# Fitting a nanobody to a PqqD family protein

The target, a PqqD family protein from the Terrabacteria group, poses a problem of mixed chemistry. Its site combines strands and helices, with methionine, leucine and aromatic side chains lying close to amides, hydroxyls and a carboxylate. A binder must cover nonpolar surface while compensating any polar group that it separates from water.

Target sequence: MKIKKGFVLRDVAGRSVVVATGAAAKKFRGMIMLNDTGKEIWIRLQKGMDQEEIIRSMAEDYEVSEEKVTADVQSLIGQMQENGFLEE

Starting nanobody (VHH) sequence: QVQLVESGGGMVQPGGSLRLSCAASGFDLSLIYMSWVRRAPGKGPEWVSDIDPQGPNKWYADSVKGRFTISRDNAKNTLYLQMNSLKPEDTALYYCARHSGMDFFVIFHWGQGTQVTVSS

Modelled complex:
Amino acid sequence: MKIKKGFVLRDVAGRSVVVATGAAAKKFRGMIMLNDTGKEIWIRLQKGMDQEEIIRSMAEDYEVSEEKVTADVQSLIGQMQENGFLEE
Amino acid sequence: QVQLVESGGGMVQPGGSLRLSCAASGFDLSLIYMSWVRRAPGKGPEWVSDIDPQGPNKWYADSVKGRFTISRDNAKNTLYLQMNSLKPEDTALYYCARHSGMDFFVIFHWGQGTQVTVSS
């Protein structure tokens, strides 16, 4: 799965913020704020990982259960789908 | 159907005051947290203030604390930002925002914004 073009991740005053540019800005007036967990999921989506790869990678890198990571990843992807941020 | 319309911006001298309004439609303002966010020329969005659904709890960025007051009128489905002691660095496009999502992934949705310009 793939993030639509025009979403740019920036670090602003110690916070991770995604802003919409170009065509994405025409469809979405707003911004996305990410904590460290959300940033790590976002970065892996940008690399083209699928959901299972993201979950496994994060559970290993942060030494947390796959159950907890699964819930966070599924919730984030679901929100992105509902808001039209993913390519089809 | 969901809309946020900011208004009340303008040009003002340093030390002056403005009151911004945000008319909400298509949702019940009294059920959600609301925010003001601003974007200065050439800069990314900066959070300004939050207010809880019923209005007693309010939060401010350090840069505006003591000068700005967020408030809401749930009967009119309207959010306000009273801005006092304005400074040139307060010059920005001001947005009224609602949020959705989780703490690790928070989506802010806002209107077209209202311009505030503070200059001599």

All structures and binding effects described here are computed estimates, untested by experiment. Each trial mutates the parent sequence, meaning the best design so far. Numbering is sequential along each chain and follows no antibody scheme, and residues belong to the binder unless identified as the target's.

## Trial 1

The mutations p.Phe104Ser/p.Ile107Asn may render the binder far less potent at binding than the parent sequence, which is kept. Both lie in CDR3, the third complementarity-determining loop. In the parent, Phe104 rests against target Gly38, Asp72 and Leu76, while Ile107 meets target Phe28, Asn83 and Phe85. The variant has no reliable modeled pose. Small polar groups probably cover these surfaces poorly, although neither mutation can be blamed alone.

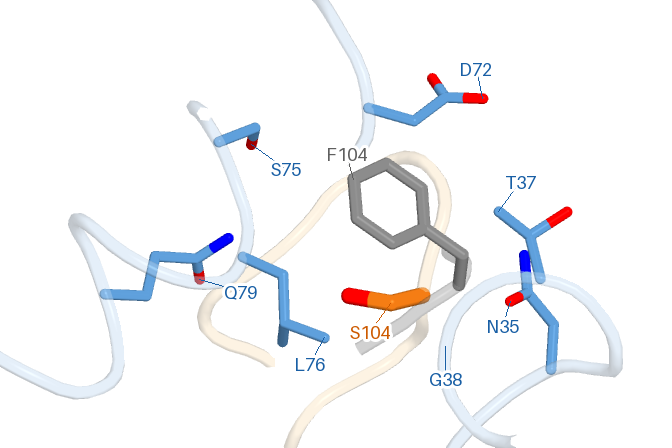
The p.Phe104Ser site, with the old side chain in gray, the new in orange, and target residues including Asn35, Asp72 and Leu76 in blue. These views use one predicted model apiece and draw its polar contacts as dashes; the description keeps to bonds found in a majority of the models.

## Trial 2

For p.Phe105Trp/p.Ile107Asn, the predicted verdict is strongly destabilizing for binding, and the parent stays. Phe105 occupies a largely hydrophobic pocket formed by target Ile32, Leu34, Trp42, Leu76, Gln79 and Met80. Tryptophan might crowd it, but the variant cannot be placed with confidence. Because Asn107 also appears in trial 1, losing the isoleucine is a plausible common cause.

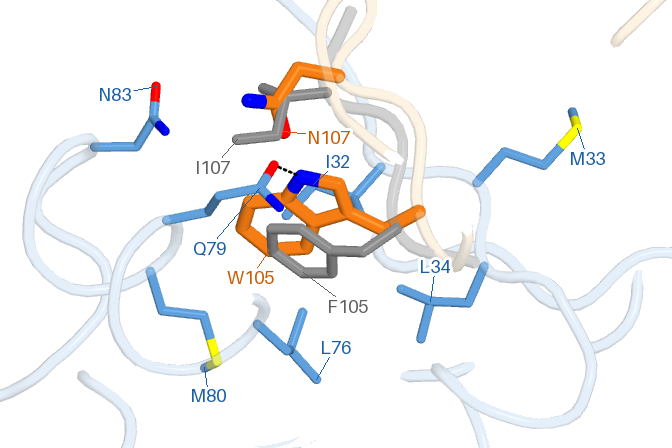
The mutations p.Phe105Trp/p.Ile107Asn with target Ile32, Leu34, Leu76, Met80 and Asn83.

## Trial 3

Where p.Val106Tyr/p.His109Phe is introduced, predicted affinity slips, so the pair is dropped. Tyr106 keeps the backbone hydrogen bond to target Met33, and Phe109 adds target Asn83 to the existing contact with target Phe28. However, framework residues Val37 and Pro45 lose target Met31, and Pro45 also loses target Val19. The larger rings may shift the nanobody's body away from the target strands.

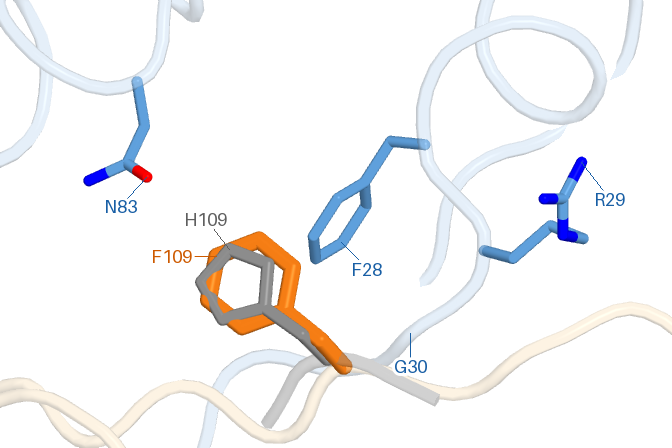
The mutation p.His109Phe with target Phe28, Arg29, Gly30 and Asn83.

## Trial 4

The pair p.Gly101Asn/p.Ile107Trp is predicted to make binding much weaker than in the parent, which is retained. Gly101 grazes target Gln79, whereas Asn101 finds no lasting partner. Trp107 keeps the isoleucine's contacts and adds target Ile32, while Met102 gains target Gln79 and Asp103 bonds to target Asn35. Yet Phe105 loses target Trp42 and Met80, and Val37 loses target Met31. The new contacts may come at the cost of a well-filled pocket.

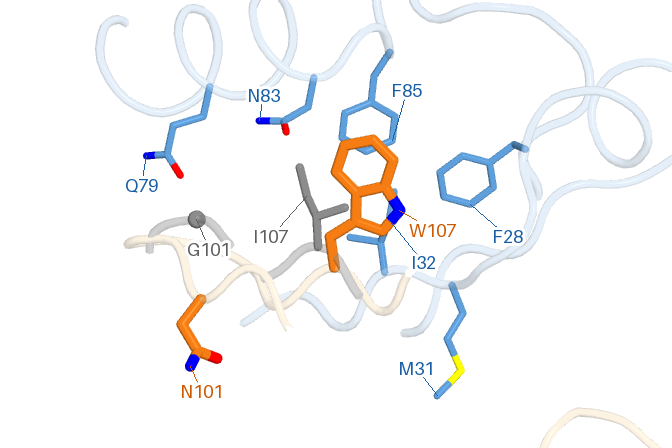
The mutations p.Gly101Asn/p.Ile107Trp with target Phe28, Ile32, Gln79, Asn83 and Phe85.

## Trial 5

The variant p.Phe104Gly/p.Phe105Met is computed to be roughly neutral for binding and is not adopted. Gly104 gives up the ring's packing but retains the backbone hydrogen bond to target Asn35. Met105 keeps the pocket contacts except target Trp42. Elsewhere, Met102 gains a hydrogen bond to target Gln79, and Val37 loses target Met31. Neither aromatic ring appears indispensable, perhaps because flexible, nonpolar methionine adapts to the pocket.

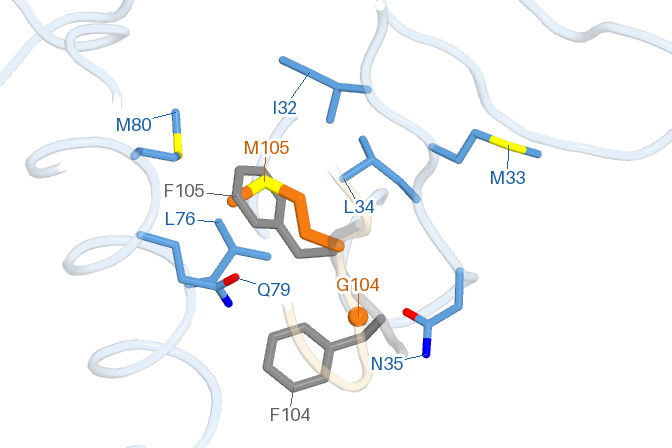
The mutations p.Phe104Gly/p.Phe105Met with target Ile32, Leu34, Asn35, Leu76 and Met80.

## Trial 6

With p.Asp103Tyr/p.Val106Ile, modeled affinity falls steeply, and the parent stands. Originally, Asp103 only brushes target Asn35, and Val106 pairs its backbone with target Met33. No dependable pose emerges for the variant, and these modest contacts do not explain so large a loss.

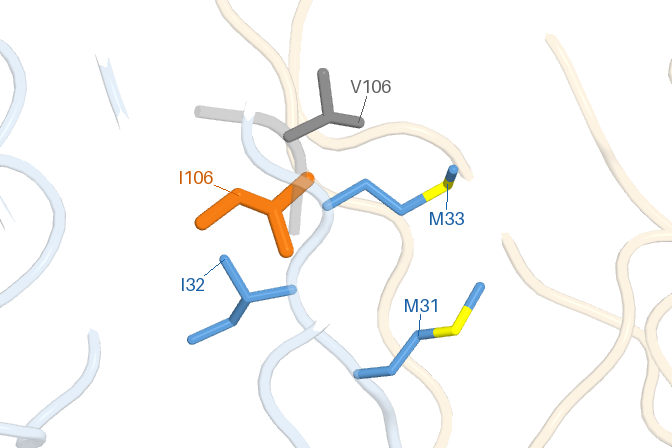
The mutation p.Val106Ile, overlaid on the earlier design's pose, with target Met31, Ile32 and Met33.

## Trial 7

The mutations p.Phe104Asn/p.Phe108Met are expected to make the binder more potent at binding, and both enter the parent sequence. Asn104 trades the ring's packing and a backbone hydrogen bond for light contacts with a region that includes target Asn35, Thr37 and Asp72. Met108 preserves the backbone bond to target Met31 and the packing against target Met31 and Met33, though Val37 loses target Met31. An amide may suit the polar patch, and a flexible chain the methionines, but the contacts do not clearly account for the gain.

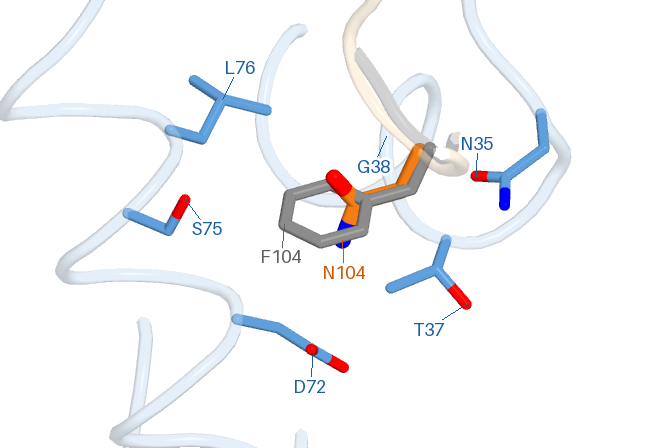
The mutation p.Phe104Asn with target Asn35, Thr37, Gly38 and Asp72.

## Trial 8

For p.Phe105Thr/p.Ile107Ser, the computed verdict is severely destabilizing for binding, so the parent is unchanged. Phe105 fills the pocket, now reaching target Phe85 as well, and Ile107 covers target Phe28, Asn83 and Phe85. The variant yields no trustworthy pose. Short hydroxyl-bearing side chains probably leave too much of this nonpolar surface uncovered.

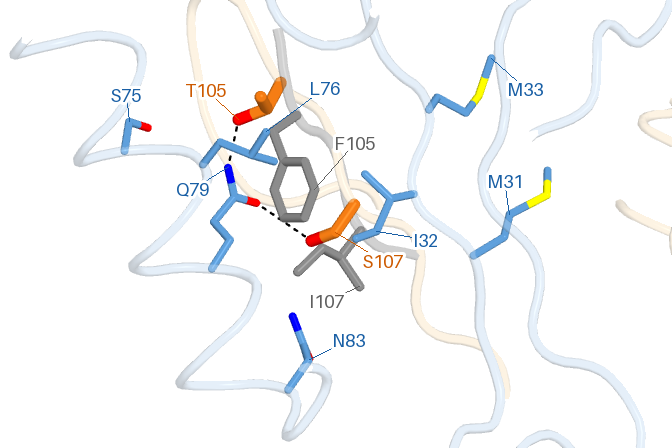
The mutations p.Phe105Thr/p.Ile107Ser with target Ile32, Leu76, Gln79 and Asn83.

## Trial 9

Where p.Phe105Leu/p.Val106Ile is made, predicted affinity is about preserved, and the parent remains. Leu105 reaches only target Ile32, Leu34 and Leu76. Ile106 adds side-chain packing to its backbone bond with target Met33, and Met102 gains a hydrogen bond to target Gln79, possibly offsetting the emptier pocket. Tolerance of Ile106 here points toward Tyr103 as the difficulty in trial 6, although the backgrounds differ.

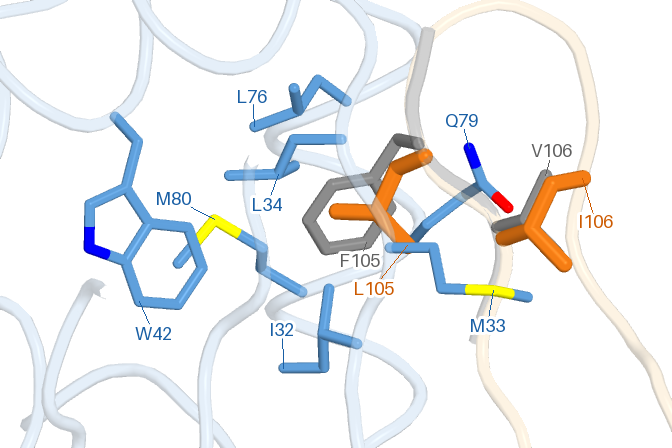
The mutations p.Phe105Leu/p.Val106Ile with target Ile32, Met33, Leu34, Trp42 and Leu76.

## Trial 10

The pair p.Asn104Tyr/p.His109Trp is predicted to leave the binder less potent at binding and is set aside. Unlike the lightly engaged asparagine, Tyr104 lies against target Thr37, Asp72 and Leu76, and bonds to target Ser75 and the backbone of target Asn35. Trp109 contacts target Phe28 and Asn83 but forfeits the histidine's hydrogen bond to the latter. That loss, or the burden of fitting bulky rings, may outweigh the added packing.

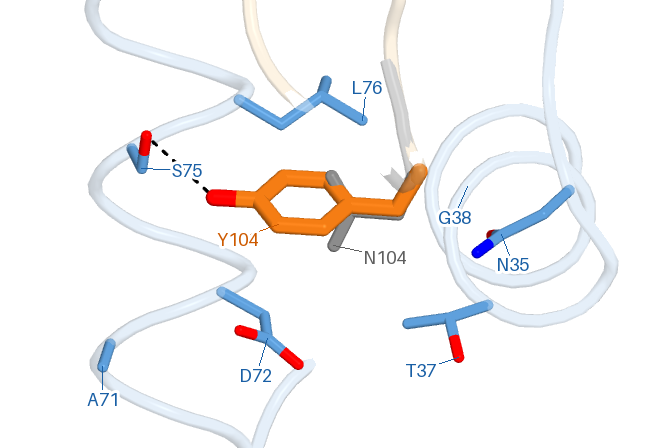
The mutation p.Asn104Tyr with target Asn35, Thr37, Asp72, Ser75 and Leu76.

## Trial 11

The variant p.Met102Leu/p.Phe105Leu is modeled as essentially neutral for binding and does not replace the parent. Met102 only skims target Ser75, whereas Leu102 leans on target Gln79 and forms a backbone hydrogen bond to it. Leu105 holds target Ile32, Leu34, Leu76 and Met80 but loses target Trp42, Gln79 and Phe85. Again, an aliphatic side chain seems adequate in the pocket.

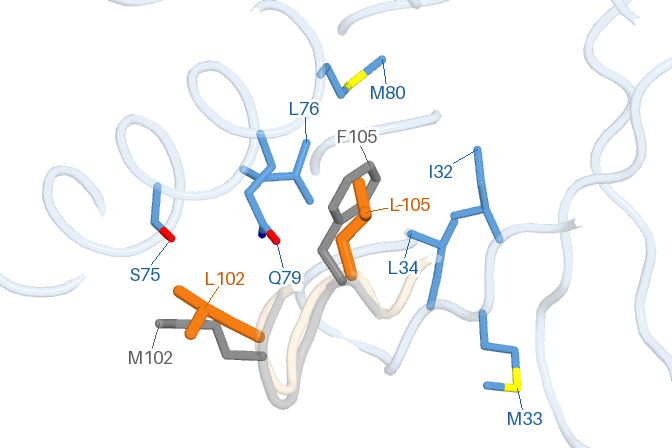
The mutations p.Met102Leu/p.Phe105Leu with target Leu34, Ser75, Leu76, Gln79 and Met80.

## Trial 12

With p.Gly101Arg/p.Asp103Gly, computed affinity declines, and the parent is kept. Arg101 makes no persistent contact, and Gly103, like the aspartate, only brushes target Asn35. Met102 gains packing with target Gln79, but Phe105 loses target Trp42. Since glycine permits unusual backbone angles, relocating it may reshape the loop.

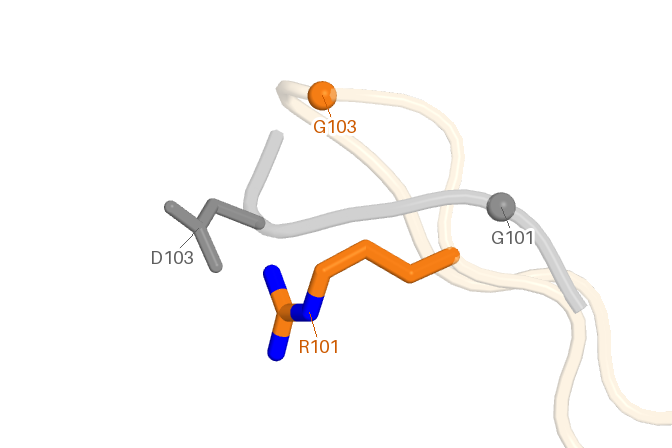
The mutations p.Gly101Arg/p.Asp103Gly, with the old binder overlaid on the new pose and no target residue near enough to draw.

## Trial 13

The mutations p.Gly101Asn/p.Asn104Gly are expected to render binding far weaker, and neither is retained. Asn101 loses the glycine's faint contact with target Gln79. Gly104 gains backbone hydrogen bonding to target Asn35, but Phe105 separates from target Trp42 and Met80. The same pocket contacts vanish alongside Asn101 in trial 4, while Gly104 is tolerated in trial 5, suggesting that Gly101 helps seat the loop.

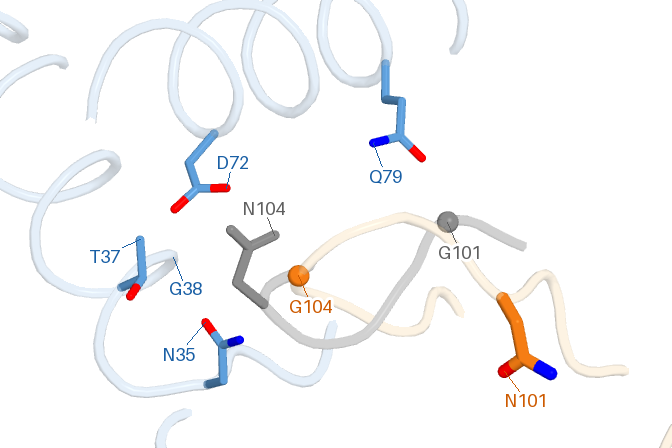
The mutations p.Gly101Asn/p.Asn104Gly with target Asn35, Thr37, Asp72 and Gln79.

## Trial 14

For p.Ile107Tyr/p.Met108Val, the predicted verdict is strongly destabilizing for binding, and the parent stays. Tyr107 keeps target Asn83 and Phe85 but loses target Phe28, while Val108 retains the methionine's contacts. Pro45 also loses target Met31, and Phe105 loses target Trp42. As in trial 4, a large ring at 107 may displace its neighbors, although the branched valine could contribute.

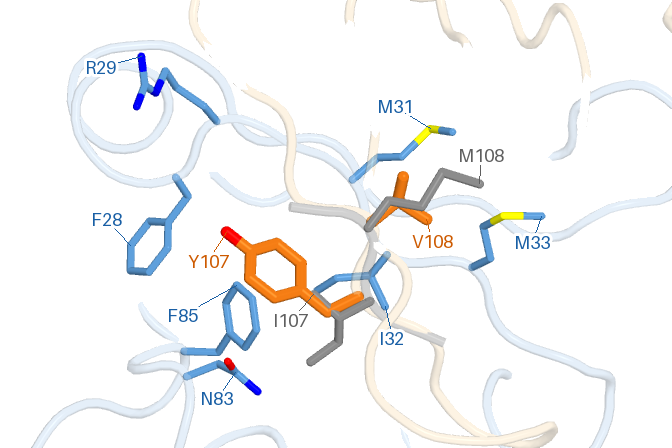
The mutations p.Ile107Tyr/p.Met108Val with target Phe28, Met31, Met33, Asn83 and Phe85.

## Trial 15

Where p.Met102Asn/p.Phe105Met is made, predicted affinity climbs, and this variant becomes the parent sequence. Asn102 turns a glancing contact with target Ser75 into a hydrogen bond. Met105 gives up target Phe85 but keeps the rest of the pocket, including target Trp42, which leucine does not reach. Because Met105 also occurs in the neutral trial 5, the new bond is an attractive explanation, but neither mutation is tested alone.

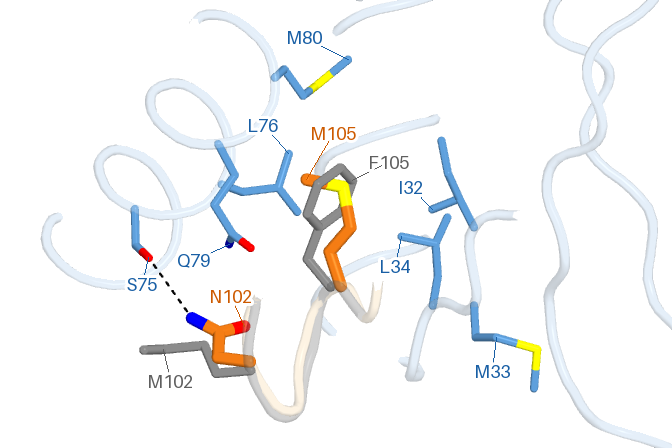
The mutations p.Met102Asn/p.Phe105Met with target Ile32, Leu34, Ser75, Leu76 and Met80.

## Trial 16

The pair p.Asp103Glu/p.Met108Asp is predicted to make the binder far less potent at binding and is discarded. In the parent, Asp103 forms a backbone hydrogen bond to target Asn35, and Met108 lies across target Met31 and Met33. The variant's placement is uncertain. Burying a carboxylate against methionines is probably costly, though an effect of the longer Glu103 cannot be excluded.

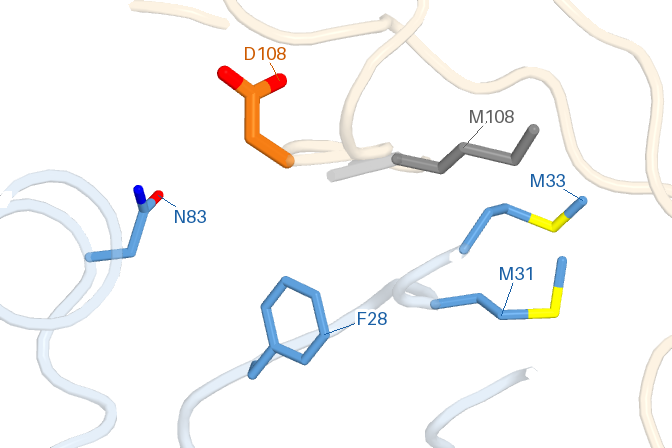
The mutation p.Met108Asp, overlaid on the earlier design's pose, with target Phe28, Met31, Met33 and Asn83.

## Trial 17

The variant p.Leu31Glu/p.Val106Thr is computed to be about neutral for binding, so the parent is retained. Binder position 31, in CDR1, has no stable target contact as either leucine or glutamate. Thr106 resembles valine in shape and keeps the backbone bond to target Met33, which probably explains why its added polarity is tolerated.

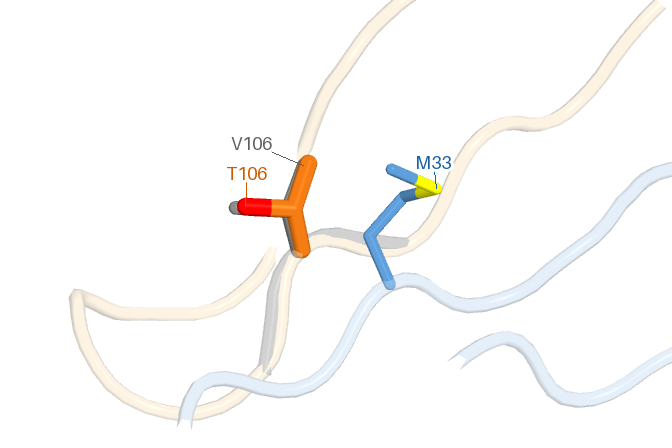
The mutation p.Val106Thr with target Met33.

## What the target asks of a binder

The best design carries p.Met102Asn/p.Phe104Asn/p.Phe105Met/p.Phe108Met, from trials 7 and 15. It is predicted to bind far better than the starting nanobody, and its interface is modeled with confidence.

Final sequence: QVQLVESGGGMVQPGGSLRLSCAASGFDLSLIYMSWVRRAPGKGPEWVSDIDPQGPNKWYADSVKGRFTISRDNAKNTLYLQMNSLKPEDTALYYCARHSGNDNMVIMHWGQGTQVTVSS

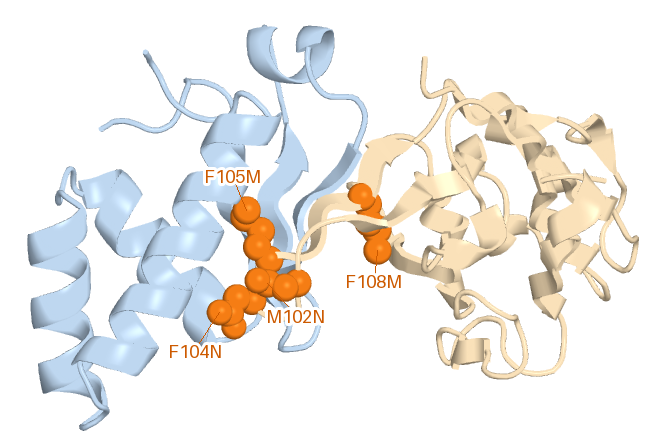
The whole final complex, with the target in pale blue, the binder in pale orange and side chains that differ from the start as orange spheres.

The predictions favor a binder that pairs with the target's backbone. Positions 104, 106, 108 and 110 bond to target Asn35, Met33, Met31 and Arg29, respectively, while framework Val37, Pro45 and Trp110 gather around target Met31.

Along this stretch, the favored packing is nonpolar. Position 105 accepts methionine, phenylalanine or leucine in the pocket between strand and helices. Position 107 does best as isoleucine against target Phe28 and Phe85, and 108 takes methionine or phenylalanine over the target's methionines. Polar side chains suit the margins: in the final model, Asn102 bonds to target Ser75, Asn104 to target Asn35 and Asp72, and His109 to target Asn83.

The predictions also favor keeping Gly101 and Asp103, with a modest branched residue at 106. They disfavor small polar groups at 105 or 107, tryptophan at 105, large rings at 106, 107 or 109, and a carboxylate at 108. Because every trial changes two residues, each of these preferences is an inference from paired mutations.